The target was a bacterial family 2 glycosyl transferase, possibly a single domain of the full protein. Its binding site combined an exposed β-strand edge with the neighboring helices and loops.

Target sequence: MIHKYQNITIKYDQLDTLRLPVTEPFVLTVEWDGVKYEFLIRIKENSPHLLVFGAGGINPVGPRVGPPYFQRHSWMNDFEDSVIYYNDPTLYLGDILAGWGQGTKDRFYLKDIATILTKLIQKIQINPKNVLFYGSSGGGFMSLILAGFIKDSIALVDCPQTCITRWFFKPVVQSVLNVSYPNLSEQEVTKLFPERIDVIKFYNHIKYVPKIYYLQNVTCIHDVNNHLIPFISNLKYMDEGCVVNKVKVDLYYDKQPGHKDFPELAGHGALGKKETIDYINHVKNLQF

Starting 64-residue minibinder: MKIELDPDLEVEGFSPGFPDKPGLKITKDDFIEVSFRYDPEEVSEETLKKQLKVFRKLYEELKK

All structures and binding effects described here were computed, and none was measured.

In the starting model, the binder's third strand paired with the target's edge through backbone hydrogen bonds to Val247, Val249 and Leu251, with the binder's helix lying alongside. Each trial mutated the parent sequence, meaning the best design up to that point.

Trial 1 made F31Y/E33N/L62K. On the binder's strand, Phe31 touched target Leu235, Val244 and Asn245, and Glu33 formed a salt bridge with target Lys248. On its helix, Leu62 met target Ile232. The mutations were predicted to weaken binding. The pose shifted, Tyr31 kept only Val244 as a packing partner, the bridge vanished and Lys62 found no stable contact. Any of these losses could have contributed.

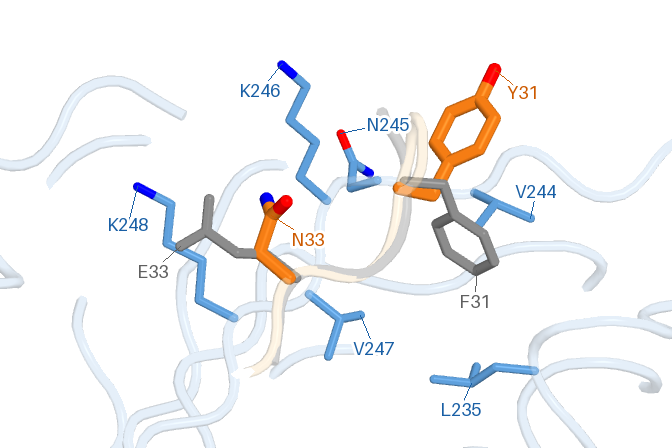
F31Y and E33N near target Leu235, Val244 and Lys248, with old side chains gray, new ones orange and target residues blue. Here and below, any dashes link polar atoms that lie close in one sampled model; the description keeps to bonds found in a majority of the models.

Trial 2, V54K/E61Y, changed the helix, where Val54 sat against target Val218, Val224 and Leu251, and Glu61 hydrogen-bonded to target Ser233 and Lys236. The calculation strongly disfavored the pair. Lys54 made no lasting contact, and Tyr61 leaned on Ser233 without those hydrogen bonds. A charged side chain probably suited the greasy patch poorly.

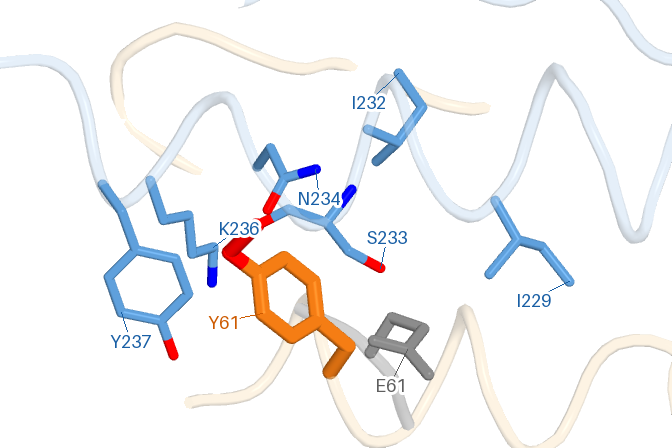
E61Y beside target Ile229, Ser233 and Lys236.

Trial 3, E33M/F36V, replaced the strand residues that bridged to target Lys248 and rested on target Leu251. It was predicted to destabilize the complex. Both new side chains still touched those partners, but methionine cannot form a salt bridge, and valine presumably buried less surface than phenylalanine.

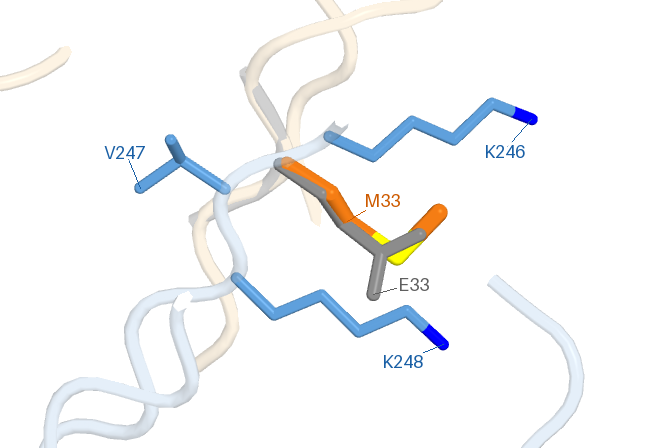
E33M beside target Val247 and Lys248.

Trial 4 tested Q51V, at a helix position touching target Val218 and Tyr253. Binding was predicted to weaken. Val51 only grazed those residues, suggesting that a short, branched side chain lacked the necessary reach.

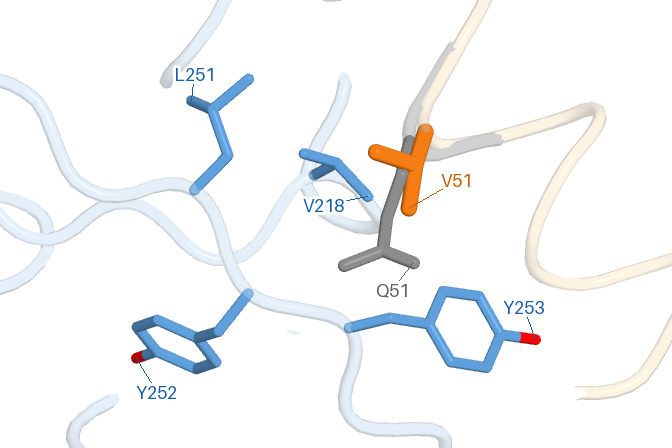
Q51V near target Val218 and Tyr253.

Trial 5 made D30N/F31L/L48I. The binder's loop residue Asp30 brushed target Lys246, Phe31 lay against target Leu235, Val244 and Asn245, and helix residue Leu48 had no regular partner. The calculation showed no clear preference, so the parent sequence stayed. Leu31 kept its backbone pairing and touched target Leu235, Lys236 and Val243, while the other two positions gained nothing. An aromatic ring seemed dispensable here.

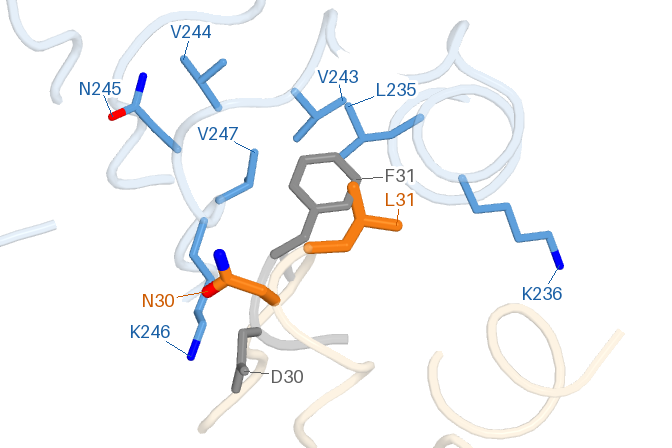
F31L and D30N near target Leu235, Val243 and Lys246.

Trial 6 changed that same phenylalanine alone, with F31T. The mutation was predicted to strengthen binding and entered the parent sequence. Thr31 retained contact with target Val244 and the backbone bond to Val247. Farther away, binder Glu46 gained a hydrogen bond to target Tyr253 and a salt bridge to Lys255. Threonine suits β-strands, and its smaller size may have let the binder settle differently.

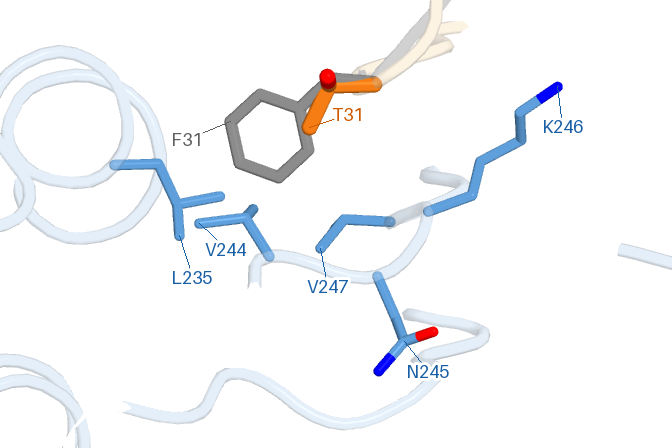
F31T near target Val244 and Val247.

Trial 7, E33R/T47Y/Q51V, altered the partner of target Lys248 and two helix residues touching target Tyr253. The calculation disfavored it. Arg33 bonded to target Tyr213 and Asp250 but brought a positive charge close to Lys248. Tyr47 stayed on Tyr253, Val51 lost it, and binder Glu46 lost its salt bridge. Repulsion and lost contacts plausibly outweighed the new bonds.

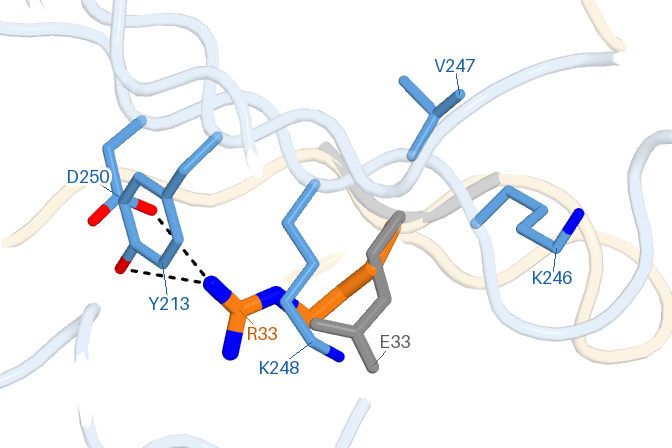
E33R among target Tyr213, Lys248 and Asp250.

Trial 8 made K50S/Q51K in the helix. Both original residues touched target Tyr253, and Gln51 also met Val218. The pair was predicted to stabilize the complex and was carried forward. Those contacts survived, Lys51 added target Tyr252, and binder Glu46 now also rested against Tyr253. Lysine's long hydrocarbon stem may have supplied useful reach, although the two mutations were not tested separately.

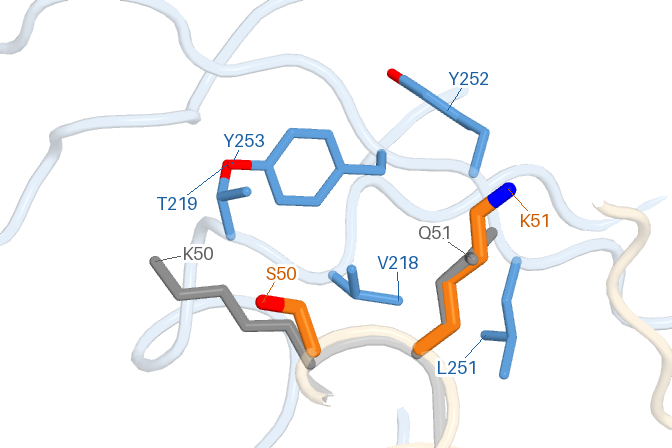
Q51K and K50S near target Val218, Tyr252 and Tyr253.

Trial 9, K64Y, replaced the binder's terminal residue, which skimmed target Lys236 and Tyr237. This was predicted to weaken binding. Tyr64 brushed only Lys236, a difference too marginal to explain the result.

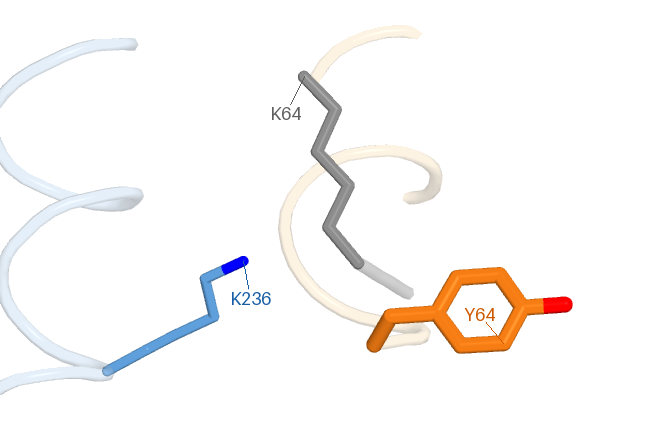
K64Y beside target Lys236.

Trial 10 made E33M/F36I/S50V, at positions contacting target Lys248, Leu251 and Tyr253, respectively. The combination was predicted to destabilize the complex greatly. Each position kept its neighbor, and Val50 added target Val218. However, the Lys248 salt bridge disappeared, and binder Glu46 let go of target Tyr253 and Lys255. Extra hydrophobic contact apparently could not replace these polar interactions.

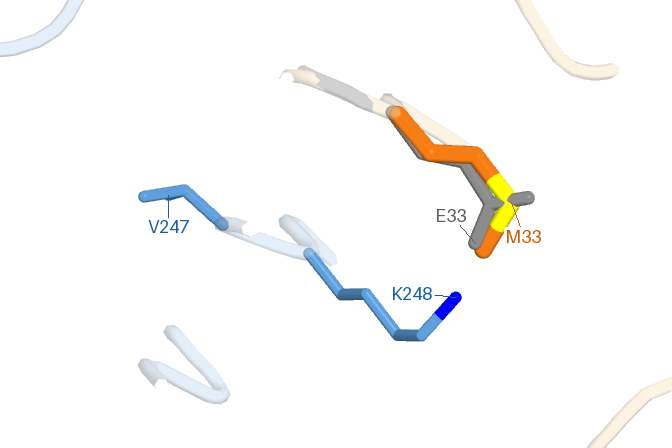
E33M next to target Val247 and Lys248.

Trial 11, R37V/E61K, changed a strand arginine with no consistent target contact and the helix glutamate bonded to target Ser233. It was heavily disfavored by the calculation. Val37 gained a backbone bond to target Leu251, but Lys61 lost Ser233, and binder Glu46 left target Tyr253. Placing a positive charge near target Lys236 may have added to the cost.

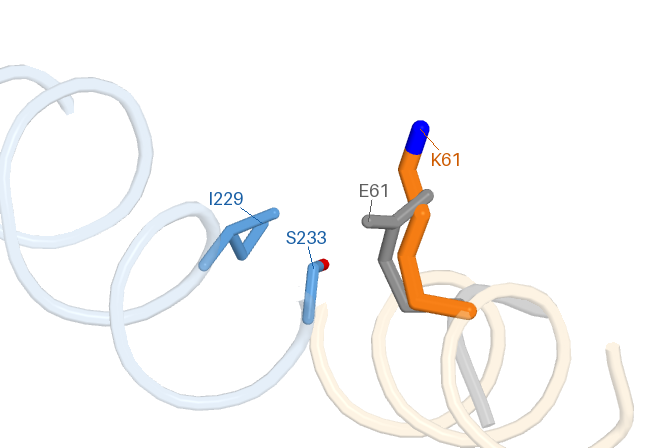
E61K near target Ile229 and Ser233.

Trial 12 made F18Y/E33K/L58K. The binder's loop residue Phe18 lay on target Asp278, Tyr279 and His282, Glu33 paired with target Lys248, and helix residue Leu58 nestled among target Leu228, Ile229, Ile232 and Leu251. Binding was predicted to weaken sharply. The variant could not be placed reliably, so its contacts were unknown. Charge repulsion at position 33 and a buried charge at 58 were plausible causes.

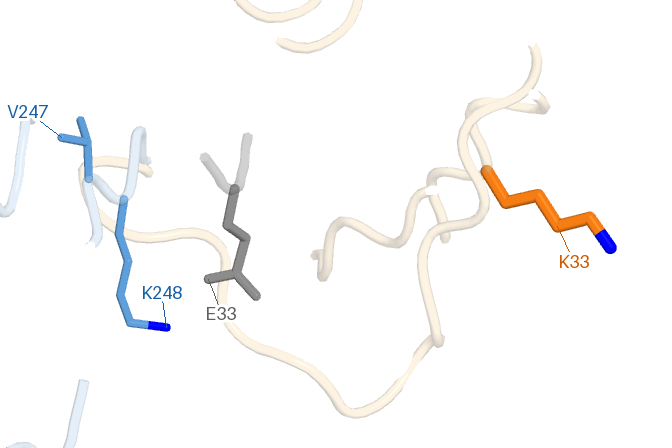
E33K near target Val247 and Lys248, with the variant laid onto the earlier design's pose.

Trial 13, I32Q/V54A/L58V, changed a strand residue touching target Leu235 and shortened two helix residues facing the target's hydrophobic patch. The calculation strongly disfavored it. Gln32 kept Leu235, but Ala54 reached only target Val218, and Val58 only target Ile232. The smaller side chains probably left the interface underfilled.

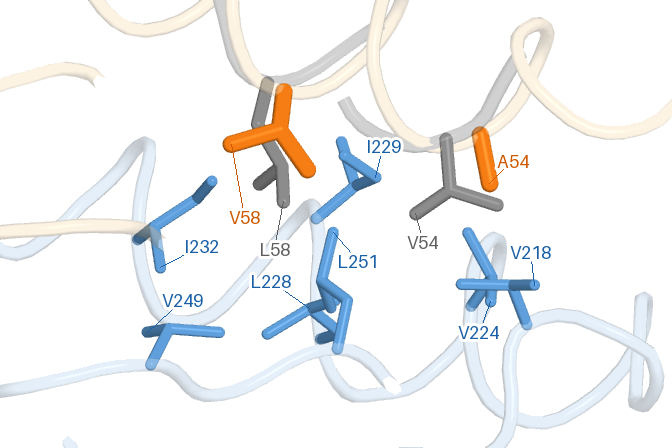
L58V and V54A facing target Val218, Val224, Leu228, Ile232 and Leu251.

Trial 14 made P16K/R37N/T47I. Loop residue Pro16 and strand residue Arg37 had no persistent target partners, while Thr47 touched target Tyr253. The calculation favored this variant, which became the parent sequence. Ile47 remained on Tyr253, and Lys16 and Asn37 stayed unengaged. Isoleucine may have suited the aromatic ring better, but the unchanged contacts did not reveal which mutation helped.

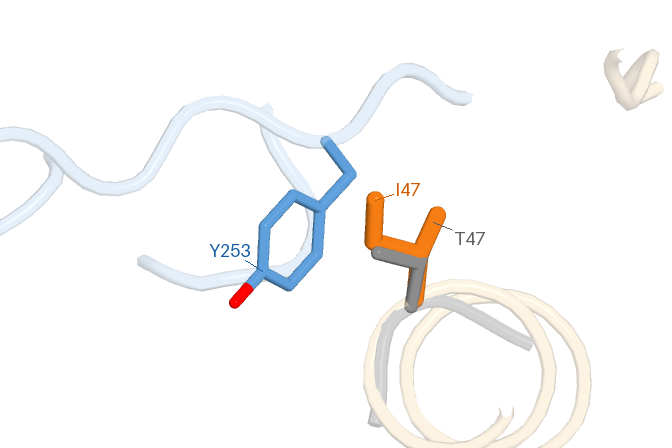
T47I beside target Tyr253.

Trial 15, E46D/E61D, shortened two helix glutamates. Glu46 engaged target Tyr253 and Lys255, and Glu61 engaged target Ile229, Ser233 and Lys236. The mutations were predicted to destabilize the complex severely, and no dependable pose emerged. Because aspartate preserves the charge, side-chain reach or its poorer fit in helices probably mattered at one or both positions.

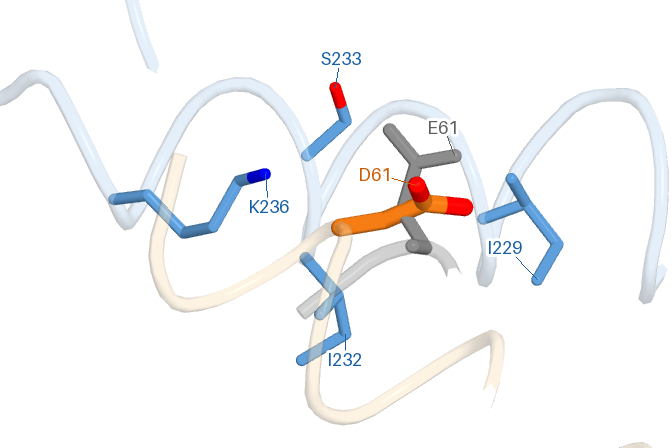
E61D near target Ser233 and Lys236, with the variant laid onto the earlier design's pose.

Trial 16 tested V54A alone, trimming the valine that met target Val218, Val224 and Leu251. It was predicted to weaken binding greatly, and the binder's placement became uncertain. Removing just two methyl groups probably left a costly gap against this hydrophobic patch.

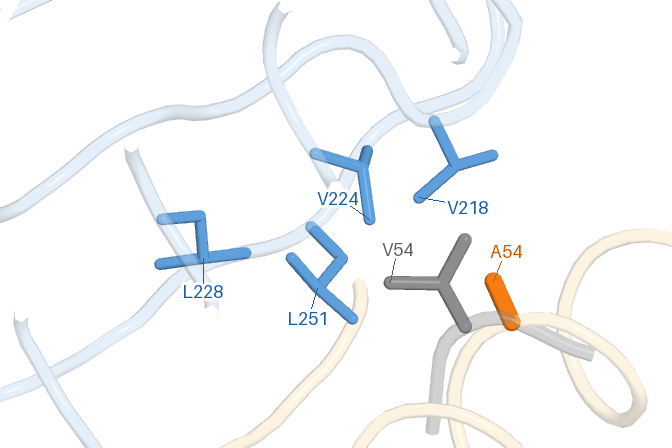
V54A near target Val218, Val224 and Leu251.

The best design overall came from trial 14 and carried P16K/F31T/R37N/T47I/K50S/Q51K. The calculation strongly favored it over the start, and its interface was modelled with confidence.

Final sequence: MKIELDPDLEVEGFSKGFPDKPGLKITKDDTIEVSFNYDPEEVSEEILKSKLKVFRKLYEELKK

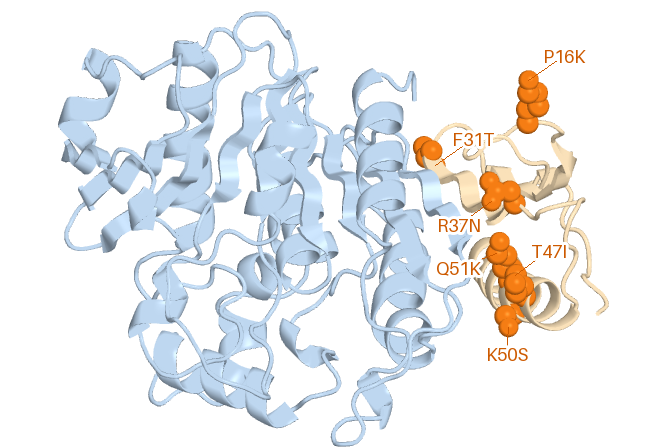
The final complex, with the target pale blue, the binder pale orange and side chains that differ from the start as orange spheres.

For this target, the predictions favored a binder strand whose positions 31, 33 and 35 paired with the target's exposed edge, next to a well-filled hydrophobic interface. Binder Val54 had the clearest individual support. Leu58 filled the adjoining patch, Val34, Phe36 and Phe55 covered target Leu251, and Phe18 rested near target Tyr279. Threonine was preferred to phenylalanine at binder position 31, and a long side chain at 51 suited the area around target Tyr253, alongside binder Ile47 and Ser50.

Around that core, the favored designs kept glutamates at binder positions 33, 46 and 61, facing target Lys248, Lys255 and Ser233, although these were only ever replaced in combinations. The predictions argued against shrinking or charging positions 54 and 58, shortening position 51, and neutralizing, reversing or shortening those glutamates.